Student: The target is a bacterial toxin: MIIWDREKNEWLKKERNISFEDIELAILEDRVIDILEHPNREKYLNQKLLIVEIENYAYVAPYVEDEEGNIFLKTIFPSRKYTKKYLRGGKNDK

The starting nanobody, numbered sequentially along its chain, is: EVQLVESGGGLVQPGGSLRLSCAASGFNDITLRLAWYRQAPGKGRELVAGIPLGVLIAYADSVKGRFTISRDNAKNTLYLQMNSLRPEDTAVYYCAARVLLRGPGSLIVDYWGQGTLVTVSS

The two are predicted to dock like this:
């Protein structure tokens, strides 16, 4: 199952106009574009990045997975870097 | 390579039940979705039920409460239990997997089974 902190979700709705339910809907609507290991493994051991497309923009939802396969979503942020990489033709090389 | 083989289709009377199976093999990459689709004659292929990321379950509105999707991870088998069948459920049913391939550059690939025919008729 997918789980999250209720108070974090309310903060996201207020401060970022996004919610964990939006991530859930994106998954249900087949809008996952990548899953990455967290780039800062020293600080965020065992976290992965769920990258989803919402309205032609990339959003990142860091998460942890337990041994039972449950997914705990930590937060959500929009990403210019991943929007450019996945949704604008990937012109980061060269 | 992912291979998907459906079975369990057939002819059934309205109100009857069928259980479809999909034997899956070759999963070496991240599975984004396991799903059942169907295609009635003269219509497009539509989602019936899916298990995105193995943690969510989605049903088409037309089958909610009548169909149950499940999987057996040990056997790599996806199931569709179809109850209270109606003539409108007549279609070819397809097992599908959406897979994220790891390698130089990530790639999303859809794999399809050959389909199994379900006919609901008096």
């Amino acid at each position: 199952m997918i789980i999250w902190d209720r108070e974090k979700n309310e903060w996201l709705k207020k401060e970022r106009n996004i919610s964990f339910e939006d991530i859930e809907l994106a998954i249900l609507e087949d809008r996952v574009i990548d899953i990455l290991e967290h780039p800062n493994r020293e600080k965020y051991l065992n976290q992965k990045l769920l990258i989803v497309e919402i309205e032609n923009y990339a959003y990142v939802a860091p998460y942890v997975e337990d041994e039972e396969g449950n997914i705990f979503l930590k937060t959500i942020f929009p990403s210019r870097k991943y929007t450019k990489k996945y949704l604008r033709g990937g012109k980061n090389d060269k | 390579e992912v291979q998907l083989v459906e079975s369990g289709g057939g002819l059934v009377q309205p109100g009857g039940s069928l259980r479809l199976s999909c034997a899956a093999s070759g999963f070496n990459d991240i599975t984004l979705r396991l799903a059942w689709y169907r295609q009635a004659p003269g219509k497009g292929r539509e989602l019936v039920a899916g298990i995105p990321l193995g943690v969510l379950i989605a049903y088409a509105d037309s089958v909610k409460g009548r169909f149950t999707i499940s999987r057996d991870n040990a056997k790599n088998t996806l199931y569709l239990q179809m109850n209270s069948l109606r003539p409108e459920d007549t279609a070819v049913y397809y097992c599908a997997a959406r897979v994220l391939l790891r390698g130089p550059g990530s790639l999303i690939v859809d794999y399809w089974g050959q389909g199994t025919l379900v006919t609901v008729s008096s």

Tutor: Every structure and effect on binding here comes from computation, not experiment.

Student: Is L56I expected to be affinity-enhancing or affinity-reducing?

Tutor: Expected to be reducing, so the starting design remains the current lead. In the binder's CDR2, Leu56 nestles against target Ile2, Glu24, Ile27 and Leu28. Isoleucine branches closer to the backbone and may fit less well, though the design has no reliable bound structure to show this.

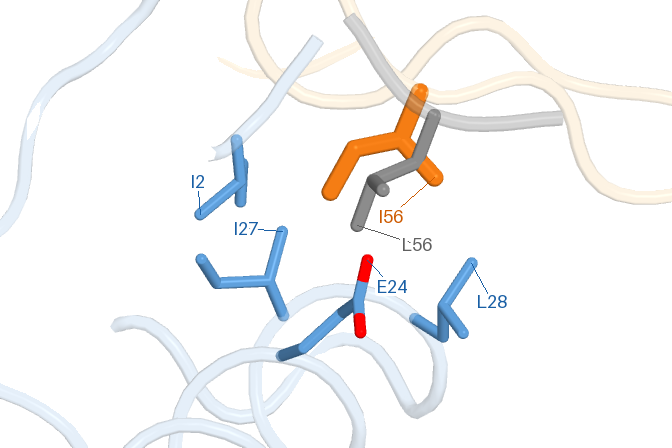
L56I beside target Ile2, Glu24, Ile27 and Leu28, with the old side chain gray, the new one orange and target residues blue. In every panel, a dashed line is a polar contact in that particular model; the description keeps to bonds found in a majority of the models.

Student: Is binding gained or reduced with A58K+R102K?

Tutor: Gained, by prediction, and this becomes the current lead. In CDR2, Ala58 only grazes target Leu28, whereas the longer Lys58 hydrogen-bonds to its backbone. In CDR3, Lys102 keeps arginine's salt bridge to target Asp34 and hydrogen bond to the Ile35 backbone. The added bond may help, but neither replacement is tested alone.

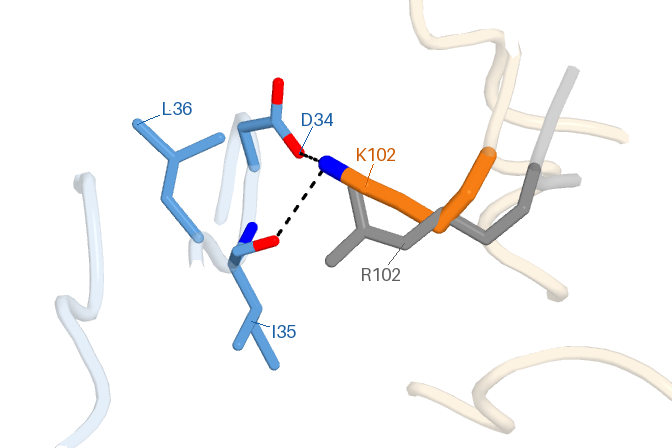
R102K with target Asp34, Ile35 and Leu36.

Student: Does the P52V+K102R design enhance binding?

Tutor: No, predicted binding is about unaltered, and neither replacement is kept. Pro52 in CDR2 touches target Leu28, while valine touches Ile27 instead. The restored Arg102 loses lysine's bonds to target Asp34 and Ile35. Arginine makes them in the starting design, so these bonds may come and go cheaply.

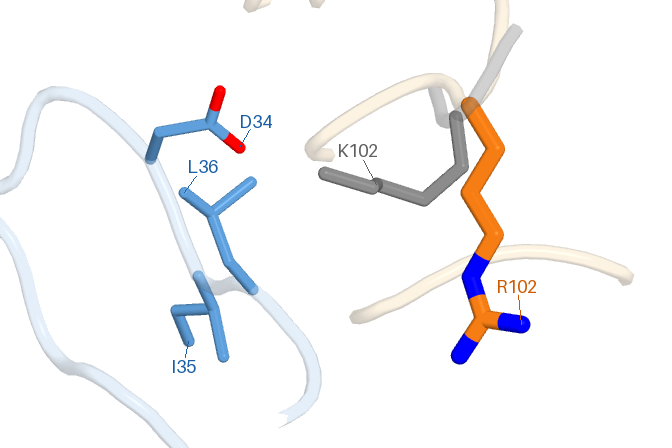
K102R with target Asp34, Ile35 and Leu36.

Student: If L56M+R98H goes into the binder, is the complex more or less stable?

Tutor: Much less stable, as modelled. The design gives up Leu56's fit against the target helix and CDR3 Arg98's light touch on target Asp30, and it cannot be placed confidently. Methionine's flexibility or histidine's shorter reach could be responsible.

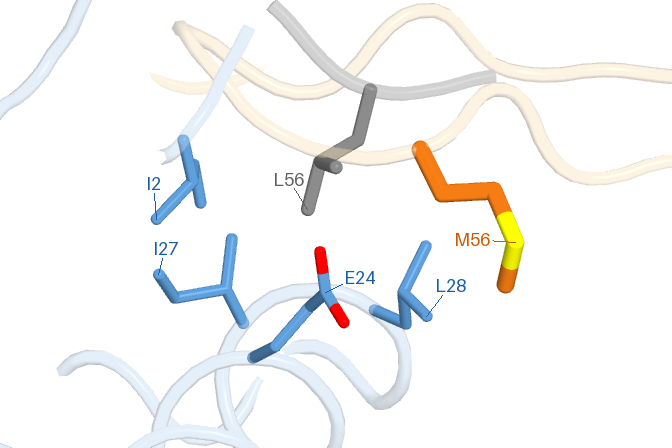
L56M laid onto the earlier design's pose, with target Ile2, Glu24, Ile27 and Leu28.

Student: What's the effect of I30L+L100T on binding?

Tutor: Negative, and predicted to be strongly so. Ile30 in CDR1 and Leu100 in CDR3 both rest on target Ile35, and Leu100 also meets Asp34. Reshaping one and making the other small and polar may uncover that hydrophobic patch, but the new contacts are uncertain.

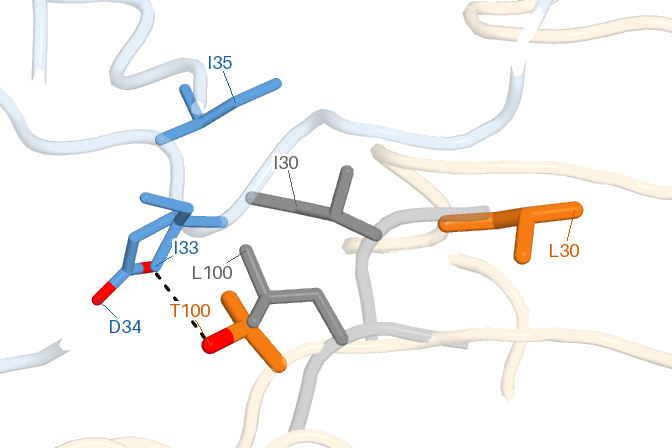
I30L+L100T with target Ile33, Asp34 and Ile35.

Student: Does R98S cost us anything in binding?

Tutor: Yes, much predicted binding is lost, and no dependable complex emerges. Binder Arg98 only brushes target Asp30, which doesn't explain so large a loss. Its charge may suit that acidic spot, or it may support the CDR3 loop.

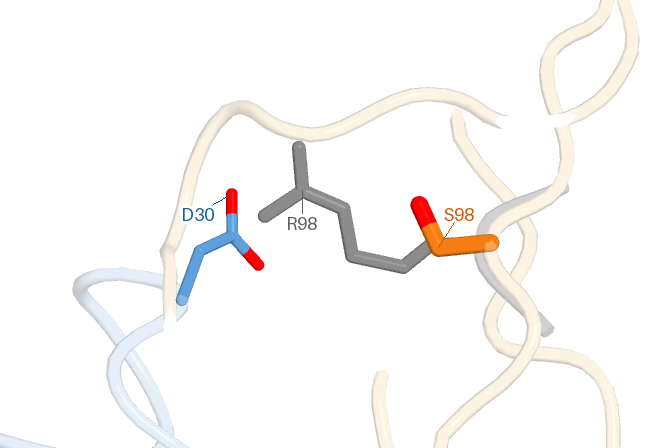
R98S laid onto the earlier design's pose, with target Asp30.

Student: Is G103R+L107R expected to enhance or reduce affinity?

Tutor: Expected to enhance it, and both replacements join the current lead. Neither CDR3 position makes lasting contact with the target, before or after, although binder Leu32 now meets target Val32. A shifted loop or extra positive charge near an acidic surface might help, but direct contacts don't explain the gain.

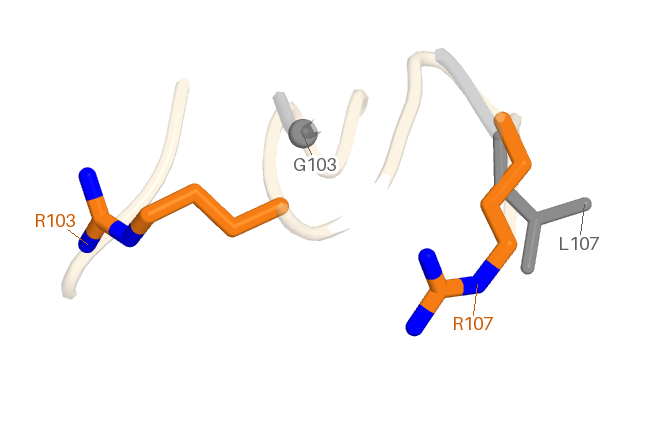
G103R+L107R, with no target residue close enough to be drawn.

Student: Is binding gained or reduced with L32T+R33K?

Tutor: Greatly reduced, in the prediction. In CDR1, Leu32 lies against target Val32 and Arg33 forms a salt bridge with target Asp30. Where their replacements sit is unclear. Threonine offers less hydrophobic surface, and lysine keeps the charge without arginine's broad hydrogen-bonding tip, so either could matter.

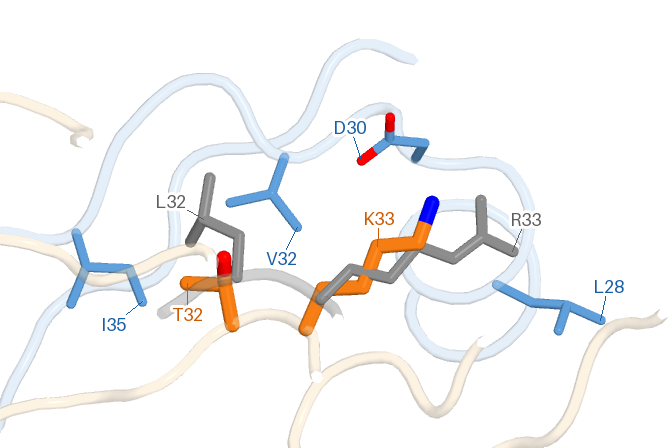
L32T+R33K with target Leu28, Asp30, Val32 and Ile35.

Student: Does the L56D+L100F design enhance binding?

Tutor: No, it sharply reduces computed binding and leaves no trustworthy arrangement. Binder Asp56 would put a negative charge among leucine's hydrophobic partners and beside target Glu24. Binder Phe100 may be too bulky where leucine meets target Asp34 and Ile35.

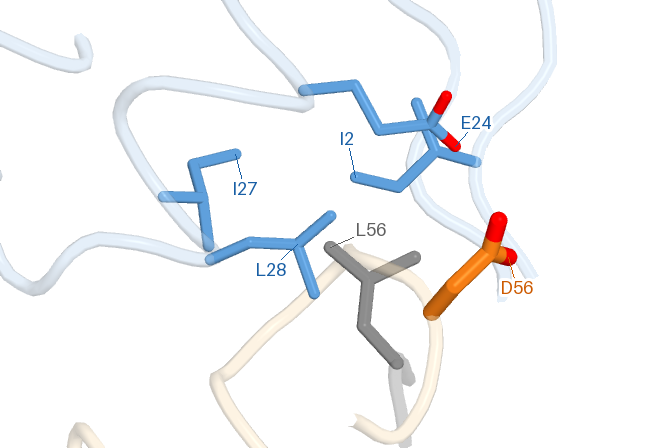
L56D laid onto the earlier design's pose, with target Ile2, Glu24, Ile27 and Leu28.

Student: With V55Y+L56A, is the complex more or less stable?

Tutor: Predicted to be far less stable, with no clear binding mode. Val55 in CDR2 tucks against target Met1, Ile2 and Ile71, where tyrosine may be crowded. Alanine at binder position 56, meanwhile, removes most of the side chain that reaches the target helix.

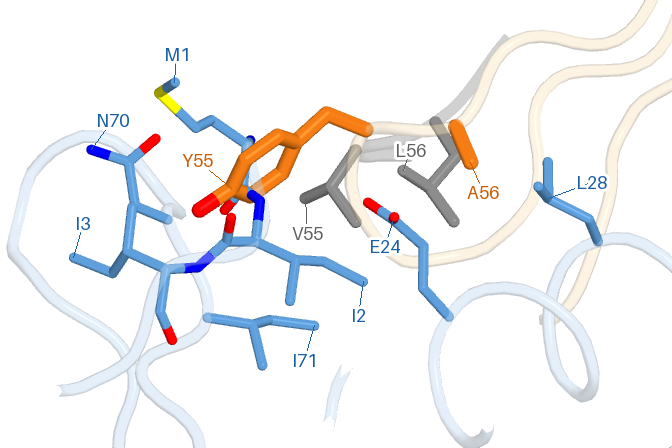
V55Y+L56A laid onto the earlier design's pose, with target Met1, Ile2, Glu24, Leu28 and Ile71 among the residues drawn.

Student: What does R98F do to binding?

Tutor: Negative, by a large computed margin. Arg98 leans on target Asp30 in the current lead, while the phenylalanine design has no settled placement. Since serine also fares badly, I infer that this position needs arginine's charge or hydrogen bonding, and bulk cannot substitute.

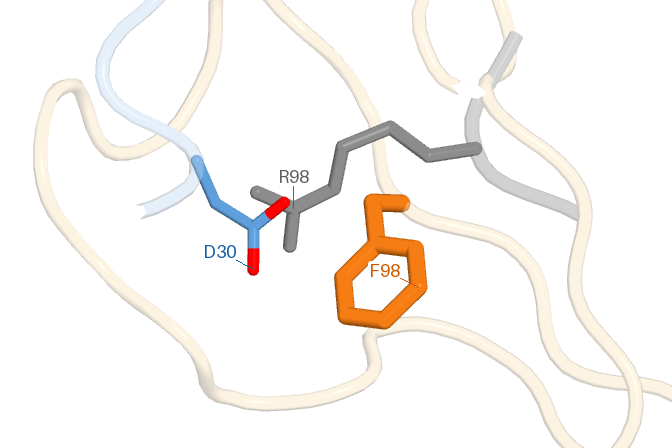
R98F with target Asp30.

Student: Does L53Y+K58F cost us any binding?

Tutor: Yes, a heavy loss is predicted. In CDR2, Leu53 sits against target Ile27 and Ile71, and Lys58 now just skims target Leu28. The rings' positions are unresolved, but tyrosine may overfill its site, and phenylalanine gives up a positive charge.

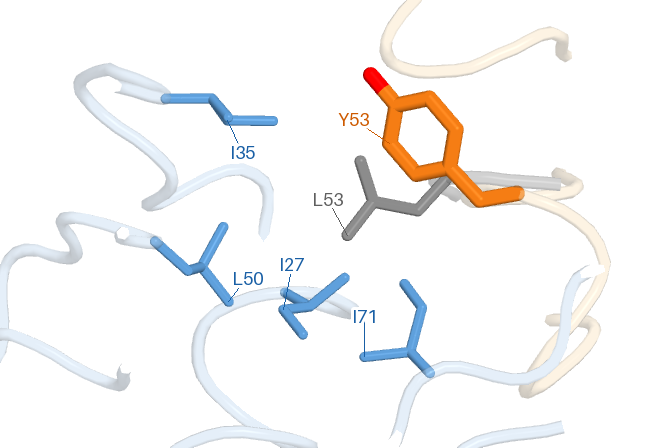
L53Y laid onto the earlier design's pose, with target Ile27, Ile35, Leu50 and Ile71.

Student: Is P52Y expected to be affinity-enhancing or affinity-reducing?

Tutor: Expected to be strongly enhancing, and it enters the current lead. Proline and tyrosine at this CDR2 position both contact target Ile27 and Leu28, so new partners don't explain it. The broad ring plausibly covers those hydrophobic helix residues more fully. Simply removing proline may not suffice, since valine, alongside K102R, brings no gain.

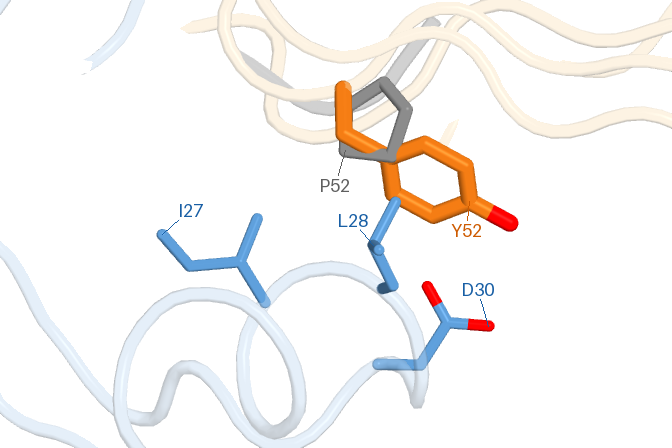
P52Y with target Ile27, Leu28 and Asp30.

Student: Is binding gained or reduced with Y52F+L101I?

Tutor: Neither; modelled binding is about unchanged, and the current lead stays. Binder Phe52 keeps the contacts with target Ile27 and Leu28, suggesting that the ring matters more than the hydroxyl. CDR3 position 101 has no persistent target contact with either side chain.

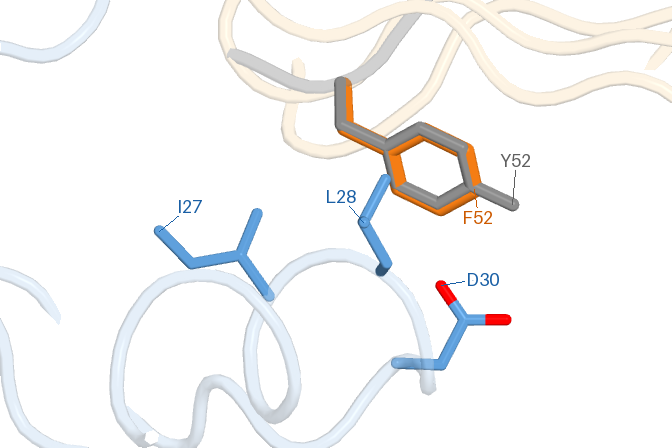
Y52F with target Ile27, Leu28 and Asp30.

Student: Does the L100Y design enhance binding?

Tutor: No, it greatly reduces predicted binding. Binder Tyr100 still touches target Asp34 and adds a hydrogen bond to it, but loses leucine's contact with Ile35. Binder Lys102 also loses its bonds to target Asp34 and Ile35, and Lys58 its packing against target Leu28. The new hydrogen bond apparently cannot repay that disruption.

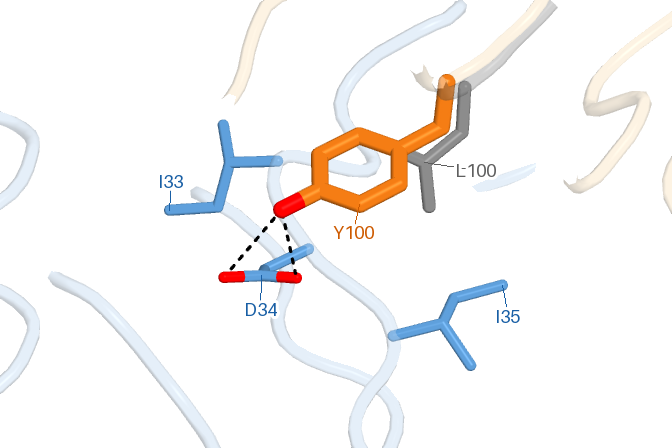
L100Y with target Ile33, Asp34 and Ile35.

Student: If L100I+I108V goes in, is the complex more or less stable?

Tutor: About equally stable, as computed, so the current lead is unchanged. Binder Ile100 preserves the contacts with target Asp34 and Ile35. Also in CDR3, Ile108 rests on target Ile33, while the shorter valine only grazes Val32 and Ile33. Binder Leu32 gains contact with target Ile35, perhaps compensating.

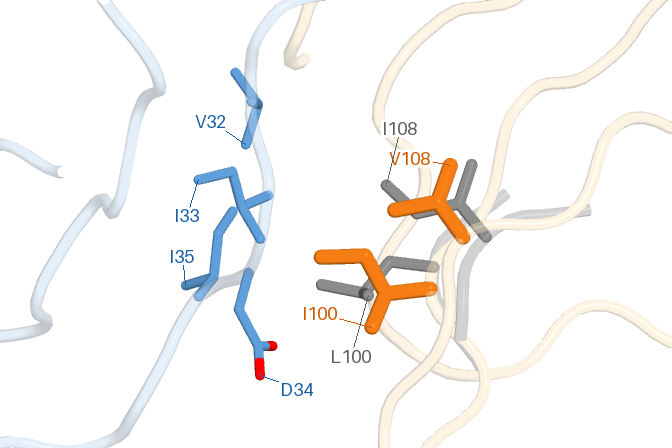
L100I+I108V with target Val32, Ile33, Asp34 and Ile35.

Student: What's the effect of R33N+L56F on binding?

Tutor: Negative, with a large predicted drop. Binder Asn33 makes a hydrogen bond to target Asp30 in place of the salt bridge. Binder Phe56 keeps target Ile2, Glu24 and Leu28 but loses Ile27, and Lys58 no longer bonds to the target backbone. Lost charge and poorer fit may both contribute.

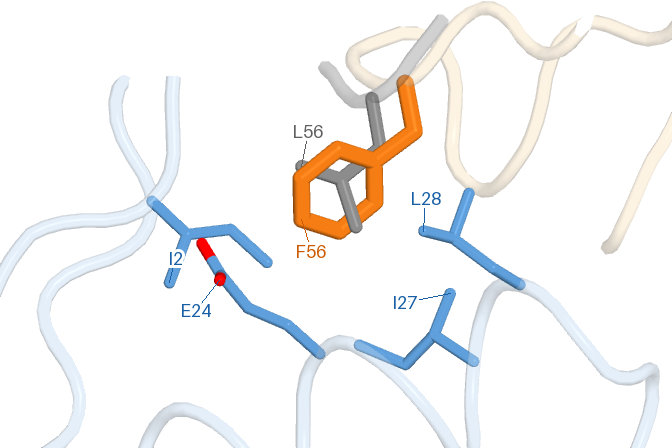
L56F with target Ile2, Glu24, Ile27 and Leu28.

Student: Which design is best overall?

Tutor: The one with P52Y+A58K+R102K+G103R+L107R, predicted to bind far better than the start through a confidently modelled interface: EVQLVESGGGLVQPGGSLRLSCAASGFNDITLRLAWYRQAPGKGRELVAGIYLGVLIKYADSVKGRFTISRDNAKNTLYLQMNSLRPEDTAVYYCAARVLLKRPGSRIVDYWGQGTLVTVSS

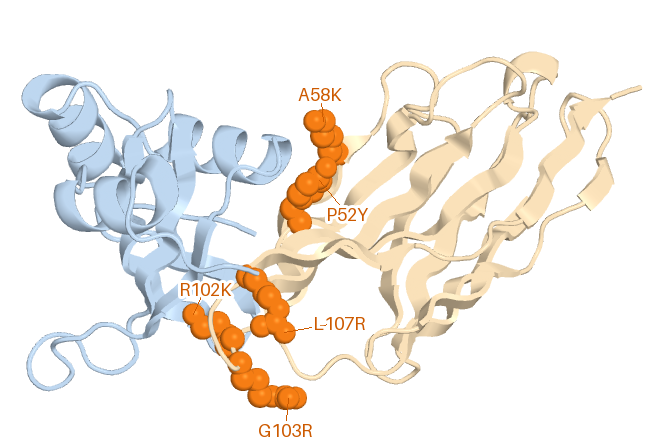
The whole final complex, with the target pale blue, the binder pale orange and side chains that differ from the start as orange spheres.

Student: What does this target want from a binder?

Tutor: The predictions favor well-fitted hydrophobic cover on two patches. Around target Ile2, Ile27, Leu28 and Ile71, that means an aromatic ring at binder position 52, with Leu53, Val55 and especially Leu56. Along target Val32 to Ile35, it means leucine or isoleucine at binder position 100, supported by Ile30, Leu32 and Ile108.

They also favor positive charge on the binder: Arg33 and Arg98 near target Asp30, a basic residue at 102 near target Asp34, and Lys58 reaching the target backbone. Arginines at 103 and 107 are favored as a pair, apparently indirectly.

They argue against replacing binder Arg98, even subtly reshaping Leu56, or putting tyrosine at 100. Aromatic rings at 53, 55 and 58 also look risky, though that evidence comes only from paired replacements.